# Design review: an antibody Fv against a cupin barrel protein

The target is Cupin 2 conserved barrel domain-containing protein, from Bacteria.

Target sequence: MNVYQDIPAALADELIQTLAGAGGVRIERIVSRGHSSPPGFWYEQAEHEWVLLLKGEACLRFERGDRMLLLIEGDHVTIPAGERHRVEWTRNDGTDTIWLAVFYAQATADK

Starting Fv, numbered sequentially along each chain: VH: QVQLVQSGAEVKKPGASVKVSCKAFGYNIGKYDLHWVRQAPGQGLEWVGWIGPVFNKTNYAQKFQGRVTMTRDTSISTAYMELSRLRSDDTAVYYCARGKILPDTDDIWGQGTMVTVSS VL: DIQMTQSPSSVSASVGDRVTIACRASESINDALNWYQQRPGKAPQLLIYAADNLESGVPSRFSGSGSGTDFTLTINSLQPEDFATYYCQQDKKVPFTFGGGTKLEIK

The two are predicted to dock like this:
């Protein structure tokens, strides 16, 4: 499977696909096309999330500190379990934004 | 090395304006929000506001609303804070800071810029 | 605005002592509480973020605790370099207010 391929021409919602998973780890491809988190919505996950932006552009927003982070191709971050965040925007010019997300439950604090 | 380097000290009269610069080295100033914090001599820290990545979204503390403008020029990796209608109680050291977002990002502060407002 | 009340405003201590500094928020800020150290003439430096997380490079003698409205910074076995002013800051809601500071002085 190629993470850059098999993306529908019409994309009403983000496309989320599990690529692999075992032993408390889940790997997802996420495709956005101008999609963003609904007003007032915050992700708050029990898992740690490592995310890599493979293509496109996105802005993450974190509730604590009202922080924003711009991600471009090749950027990656680790979002600790319980850290409330949302997708503020993704590139909205017809370009796909492709994320690779790894969720894991067993990490000690990443310090 | 990630650094924020600020412009030099300023002396101003009441009613004037001041524009403090904050130049970033070692990271893309357009990817992160940037905060401004001030400290009057012998006093505590006071948050002034922030400027966000892309589209230059800003948020200012209410007491500075209408007097402060935060901007940035990514082509020269420089952010600015302009404070107008200066008063003697605006005398302070002004800091720019990239705050900690996630465990793998560092909290980085500029060295501070002393602004003195006196007649 | 969320008011941050620090106590004590100053403390006199000796090298090797254990010091506790308190910070109280006027409303719940969950764990959105940072601690900064400021040496004279220098910019503040982050010690603790999100109430109890030690910033990289900060000695393990520093620790933070608390949630909601009541927070504590503890310094075990004070060193000469720890004599500075300490500030708490909430980052739950704009404006991100600071406590009044606690000056830690050598006895």
């Amino acid at each position: 499977m190629n993470v850059y391929q098999d993306i529908p021409a019409a994309l009403a919602d983000e496309l989320i696909q599990t690529l692999a998973g075992a032993g408390g780890v889940r790997i997802e491809r996420i495709v956005s096309r101008g999609h963003s988190s609904p007003p007032g919505f915050w992700y708050e996950q029990a898992e740690h999330e490592w995310v890599l932006l493979l293509k496109g552009e996105a802005c993450l927003r974190f509730e604590r500190g009202d922080r924003m982070l711009l991600l471009i191709e090749g950027d990656h971050v680790t979002i600790p379990a319980g850290e409330r965040h949302r997708v503020e925007w993704t590139r909205n010019d017809g370009t796909d934004t492709i994320w690779l997300a790894v969720f894991y439950a067993q990490a000690t604090a990443d310090k | 090395q990630v650094q924020l380097v600020q412009s030099g000290a300023e002396v101003k009269k009441p009613g004037a304006s001041v524009k403090v610069s904050c130049k970033a080295f070692g990271y893309n100033i357009g990817k992160y929000d940037l905060h401004w914090v001030r400290q009057a001599p012998g006093q505590g820290l006071e948050w002034v506001g922030w400027i966000g990545p892309v589209f230059n979204k800003t948020n200012y503390a209410q007491k500075f609303q209408g007097r402060v403008t935060m901007t940035r020029d990514t082509s020269i990796s420089t952010a600015y804070m302009e404070l107008s209608r200066l008063r003697s109680d605006d005398t302070a050291v002004y800091y720019c800071a990239r705050g900690k977002i996630l465990p793998d990002t560092d909290d980085i502060w500029g060295q501070g810029t002393m602004v003195t407002v006196s007649s | 605005d969320i008011q941050m009340t620090q106590s004590p405003s100053s403390v006199s201590a000796s090298v090797g002592d254990r010091v506790t500094i308190a910070c109280r928020a006027s409303e719940s800020i969950n764990d959105a509480l940072n601690w900064y150290q400021q040496r004279p003439g220098k910019a503040p430096q982050l010690l603790i973020y999100a109430a109890d997380n030690l910033e990289s490079g900060v000695p393990s003698r520093f620790s933070g605790s608390g949630s909601g409205t009541d927070f504590t910074l503890t310094i075990n076995s004070l060193q000469p370099e720890d004599f500075a002013t300490y500030y708490c800051q909430q980052d739950k809601k704009v404006p991100f207010t600071f406590g009044g500071g606690t000056k830690l002085e050598i006895k």

Every structure and binding effect described here comes from computation, and none has been measured.

## The loops facing target Arg64 to Pro80

Step 1 examines heavy lysine 31 to tryptophan with heavy aspartate 33 to alanine. Predicted binding is greatly diminished, and the starting design remains the parent sequence. The mutations remove two salt bridges, heavy Lys31 to target Asp75 and heavy Asp33 to target Arg67. Their loss is a plausible cause, although the variant cannot be placed reliably on the target.

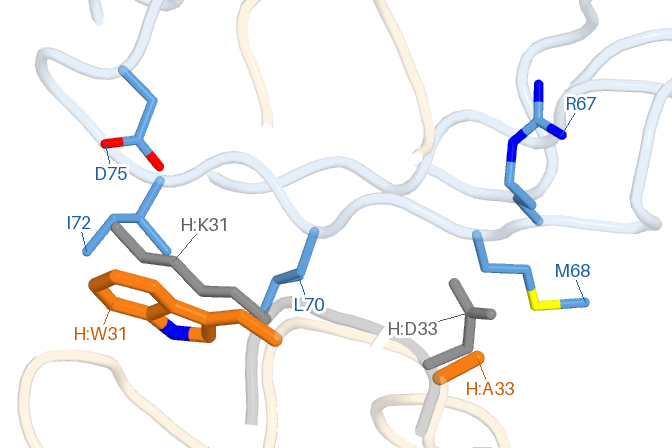
Heavy lysine 31 to tryptophan and aspartate 33 to alanine, with old side chains gray, new ones orange, and target residues including Arg67 and Asp75 blue. These views use one predicted model apiece and draw its polar contacts as dashes; the text counts only contacts that most of the models share.

In step 2, predicted binding with light aspartate 31 to asparagine and light tyrosine 49 to threonine holds. Both positions only graze target Arg64 before and after, which may explain their tolerance. Neither mutation is kept.

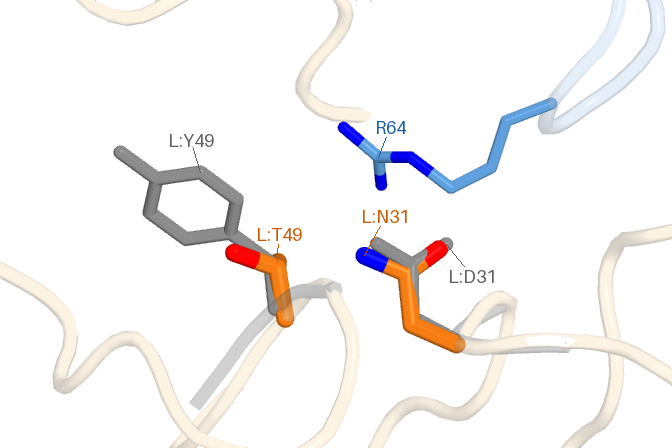
Light aspartate 31 to asparagine and tyrosine 49 to threonine, beside target Arg64.

Step 3 combines heavy proline 53 to tryptophan with light aspartate 52 to alanine. One would expect this variant to bind far more weakly than the parent sequence, which stays. Heavy Pro53 rests against target Met68, whereas light Asp52 has no stable contact. An indole may be too large for the proline's space, but there is no dependable structure to confirm it.

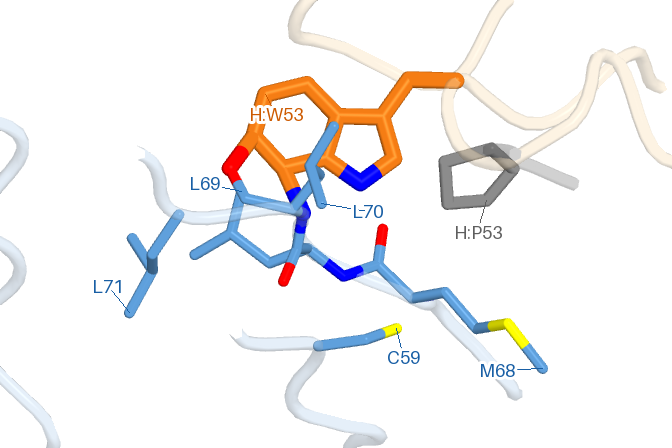
Heavy proline 53 to tryptophan, near target Met68 and Leu70.

With heavy proline 103 to arginine and light aspartate 91 to alanine in step 4, modelled association seems to deteriorate, and both are dropped. Heavy Pro103 originally lies against target Pro80, and light Asp91 forms a salt bridge with target Arg64. Either loss could matter, and the new binding geometry is uncertain.

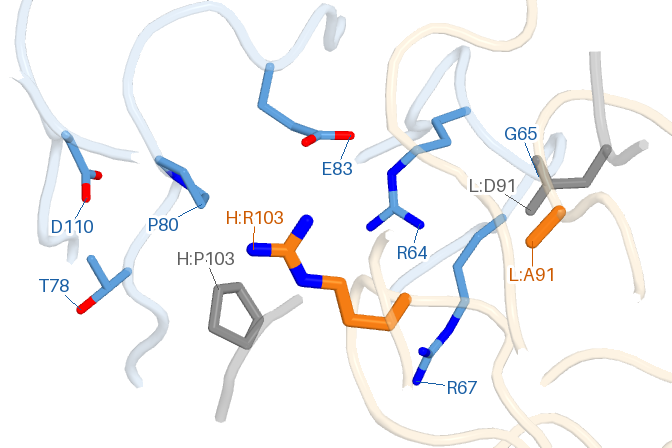
Light aspartate 91 to alanine and heavy proline 103 to arginine, with target Arg64 and Pro80.

## CDR-H3 and CDR-H1 along the target's strands

Step 5, heavy leucine 102 to serine with light aspartate 52 to tyrosine, gives a gain in predicted affinity and becomes the parent sequence. Heavy Leu102 nestles among target Phe62, Val77 and Ile79, while serine only brushes the surface. Light position 52 makes no lasting contact with either side chain. The contacts do not explain this gain.

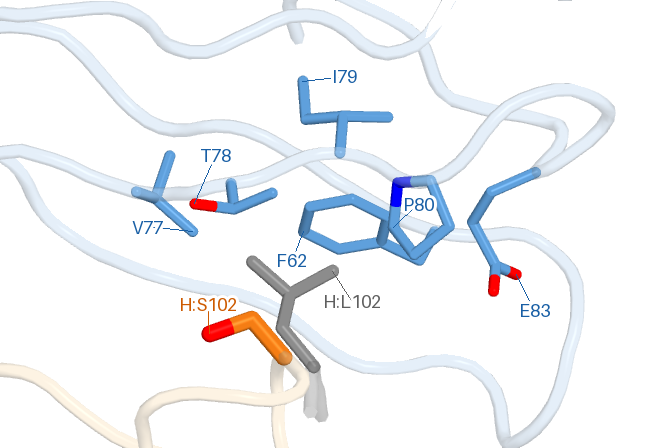
Heavy leucine 102 to serine, near target Phe62, Val77 and Ile79.

Judged against the parent sequence, heavy glycine 30 to arginine with heavy glycine 99 to alanine confers improved predicted binding in step 6. Both carry forward. Where glycine hardly reaches the target, heavy Arg30 forms a salt bridge with target Glu57 and lies along target Leu70, taking over that packing from heavy Lys31. Heavy Ala99 makes no consistent contact, so the arginine is the likelier contributor, though it is not tested alone.

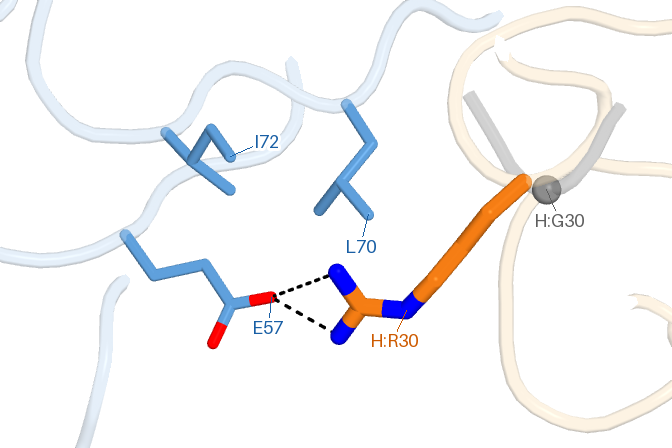
Heavy glycine 30 to arginine, with target Glu57 and Leu70.

Step 7 examines heavy tyrosine 32 to leucine with heavy lysine 100 to proline. Computed binding is diminished, and the parent sequence stands. Heavy position 32 still touches target Leu69, and heavy position 100 keeps its backbone hydrogen bond to target Arg67. The unchanged contacts leave the cause open; lost aromatic surface or a stiffer loop might contribute.

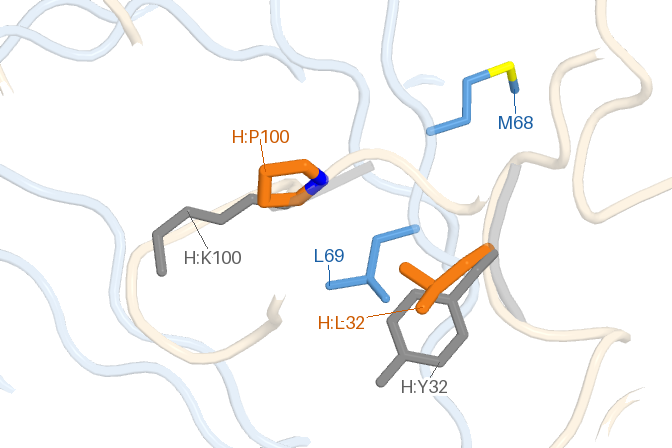
Heavy tyrosine 32 to leucine and lysine 100 to proline, near target Met68 and Leu69.

## The light chain at target Arg64, with CDR-H2 and CDR-H3

In step 8, predicted binding with heavy serine 102 to leucine and light asparagine 34 to glutamine holds, and neither is adopted. Leucine regains target Phe62 and Val77, but glutamine loses a faint contact with target Arg64. The salt bridge from light Asp91 to that arginine also disappears, as does a hydrogen bond from heavy Asp104 to target Thr78. Gains and losses may cancel.

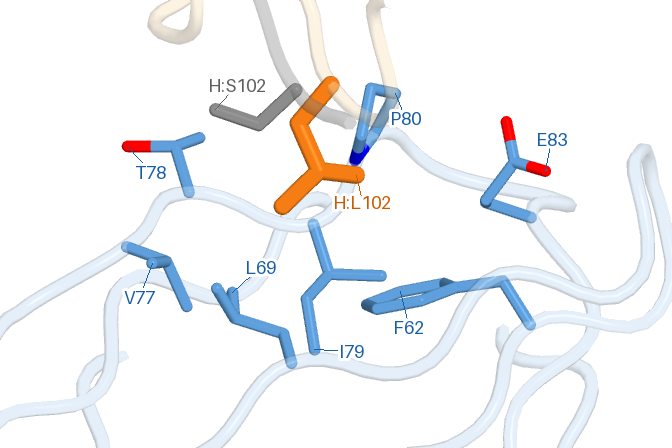
Heavy serine 102 to leucine, facing target Phe62 and Val77.

Step 9 pairs light tyrosine 49 to glutamine with light aspartate 91 to threonine. One would expect weaker binding from this variant, which is set aside. Light Thr91 keeps the backbone hydrogen bond to target Gly65 but cannot form the salt bridge with target Arg64. Light Gln49 now packs against that arginine, yet neutral contact apparently does not replace the charge pair.

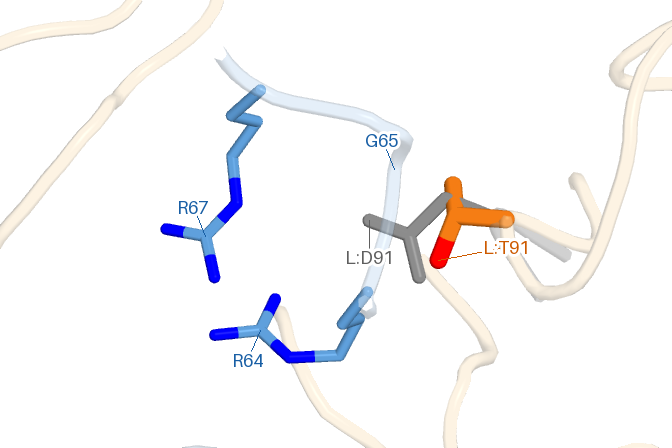
Light aspartate 91 to threonine, beside target Arg64 and Gly65.

With heavy proline 53 to valine and light asparagine 34 to glutamate in step 10, modelled association seems to deteriorate, so neither stays. Valine keeps target Met68 and adds target Leu70, while glutamate turns a glancing contact with target Arg64 into a salt bridge. These added contacts do not account for the decline. Proline may help shape CDR-H2, or burying another carboxylate may be costly.

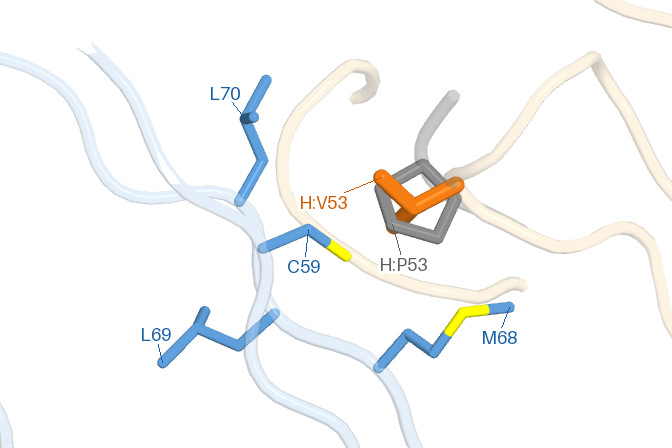
Heavy proline 53 to valine, near target Met68 and Leu70.

Step 11, heavy serine 102 to leucine with light lysine 92 to tyrosine, gives a large gain in predicted affinity and becomes the parent sequence. Leucine covers target Phe62, Val77 and Ile79, a hydrophobic patch that serine scarcely reaches. Light Lys92 only skims target Glu63, whereas tyrosine makes a backbone hydrogen bond with target Gly65. Target Arg67 also gains a salt bridge from heavy Asp33 and a hydrogen bond from the heavy Ala99 backbone, although target Met68 loses contacts. The same leucine brings no net gain in step 8, so the accompanying light mutation appears to matter.

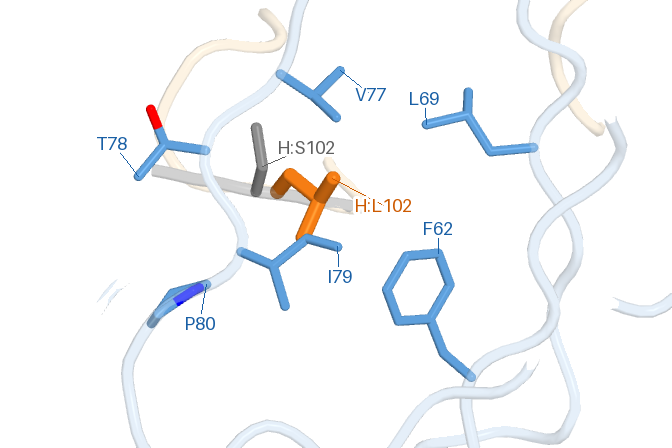
Heavy serine 102 to leucine, with target Phe62, Val77 and Ile79.

## The heavy loops around target Phe62, Arg67 and Thr78

Judged against the parent sequence, heavy isoleucine 101 to asparagine with heavy aspartate 104 to glutamate confers greatly diminished predicted binding in step 12 and is discarded. Asparagine still touches target Arg67 but gives up target Phe62 and Leu69, which probably suit a nonpolar partner. The longer glutamate retains only one of two hydrogen bonds to target Thr78, the one to its backbone.

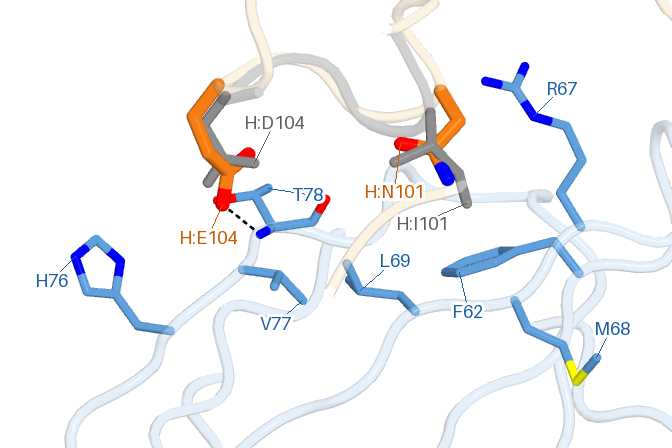
Heavy isoleucine 101 to asparagine and aspartate 104 to glutamate, with target Phe62, Leu69 and Thr78.

Step 13 examines heavy arginine 30 to histidine with heavy aspartate 33 to leucine. Computed binding is sharply diminished, and the parent sequence stays. Histidine retains target Leu70 and leucine meets target Asp66, but the salt bridges to target Glu57 and Arg67 vanish. Target Arg67 also loses its hydrogen bonds to the backbone of heavy Ala99 and Lys100, suggesting that the aspartate helps position it.

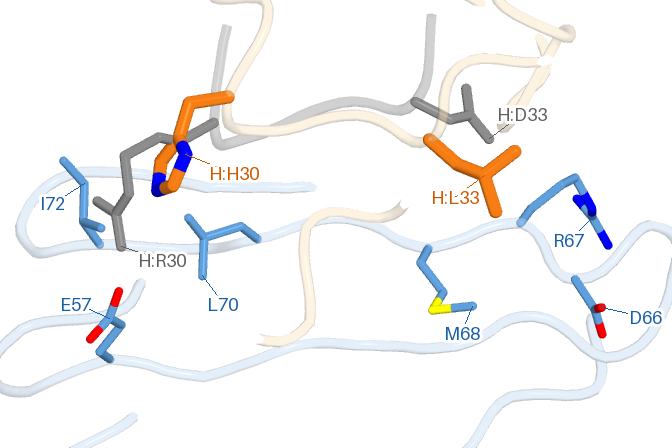
Heavy arginine 30 to histidine and aspartate 33 to leucine, with target Glu57 and Arg67.

In step 14, predicted binding with heavy lysine 31 to valine and heavy leucine 102 to isoleucine worsens greatly, and neither is kept. Valine preserves the backbone hydrogen bond to target Leu70 but loses target Ile72 and the salt bridge to target Asp75. Isoleucine, branching nearer the backbone, trades target Ile79 for target Pro80 and Glu83. Lost charge, altered shape or both may be responsible.

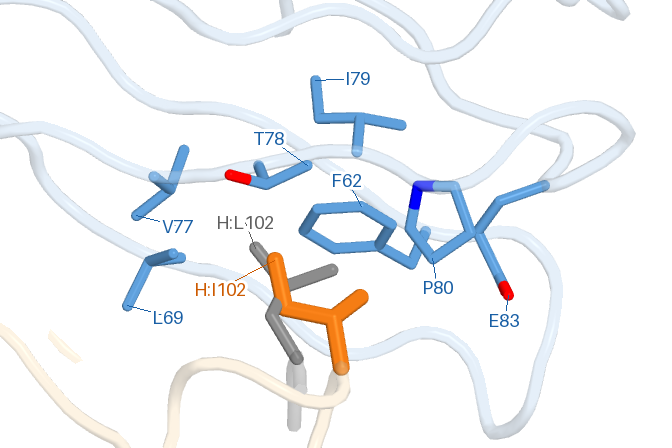
Heavy leucine 102 to isoleucine, near target Phe62, Ile79, Pro80 and Glu83.

Step 15 combines heavy aspartate 104 to histidine with light tyrosine 92 to threonine. One would expect much weaker binding, and the parent sequence is retained. Histidine loses the packing against target Val77 and both hydrogen bonds to target Thr78, while threonine lets go of target Gly65. Two separate anchors appear to loosen together.

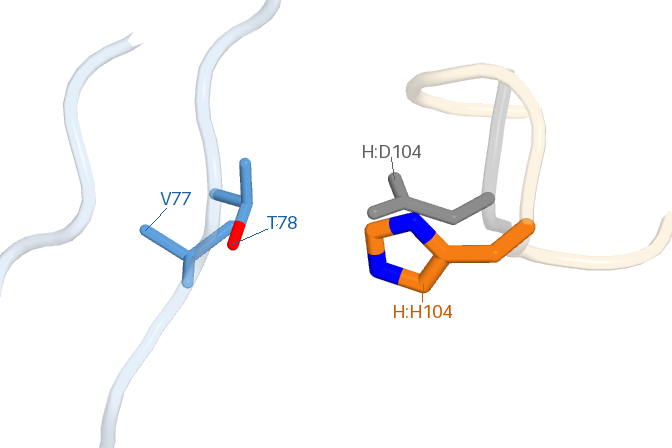
Heavy aspartate 104 to histidine by target Val77 and Thr78, with the old binder overlaid on the new pose.

With heavy aspartate 33 to asparagine and heavy lysine 57 to isoleucine in step 16, modelled association seems to deteriorate severely, and both are dropped. Asparagine hydrogen-bonds to the backbone of target Asp66 and Met68 but forfeits the salt bridge to target Arg67. Isoleucine removes a positive charge near target Arg61 and makes no stable contact. Any relief from repulsion appears too small to offset the losses.

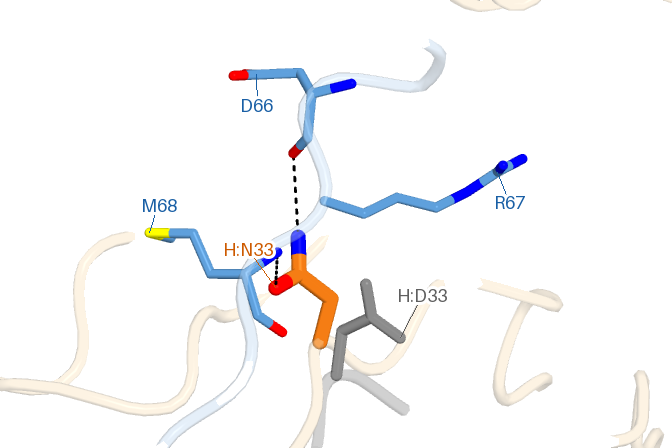
Heavy aspartate 33 to asparagine, with target Asp66, Arg67 and Met68.

## The whole interface

The best design comes from step 11 and is predicted to bind far better than the start. It carries heavy Arg30, heavy Ala99, light Tyr52 and light Tyr92, with heavy Leu102 restored.

Final sequence: VH: QVQLVQSGAEVKKPGASVKVSCKAFGYNIRKYDLHWVRQAPGQGLEWVGWIGPVFNKTNYAQKFQGRVTMTRDTSISTAYMELSRLRSDDTAVYYCARAKILPDTDDIWGQGTMVTVSS VL: DIQMTQSPSSVSASVGDRVTIACRASESINDALNWYQQRPGKAPQLLIYAAYNLESGVPSRFSGSGSGTDFTLTINSLQPEDFATYYCQQDYKVPFTFGGGTKLEIK

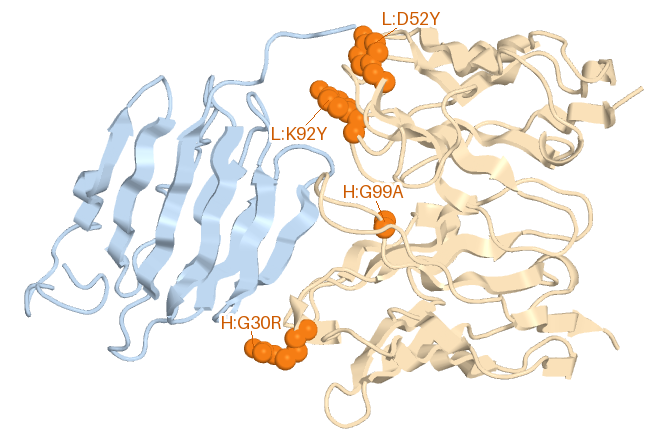
The final complex, with the target pale blue, the binder pale orange, and side chains that differ from the start as orange spheres.

Because the mutations come in pairs, preferences at single positions are inferences. The predictions favor complementary charges: heavy Arg30 and Lys31 opposite target Glu57 and Asp75, heavy Asp33 opposite target Arg67, and light Asp91 opposite target Arg64. Every variant that neutralizes either aspartate fares worse.

They also favor heavy Ile101 and Leu102 on the hydrophobic surface around target Phe62, although the leucine's benefit depends on context. A short carboxylate at heavy position 104 suits target Thr78, and tyrosine at light position 92 supports backbone pairing with target Gly65. The predictions argue against replacing heavy Pro53, making heavy position 101 polar, enlarging heavy Asp104, or trading an established salt bridge for neutral contacts.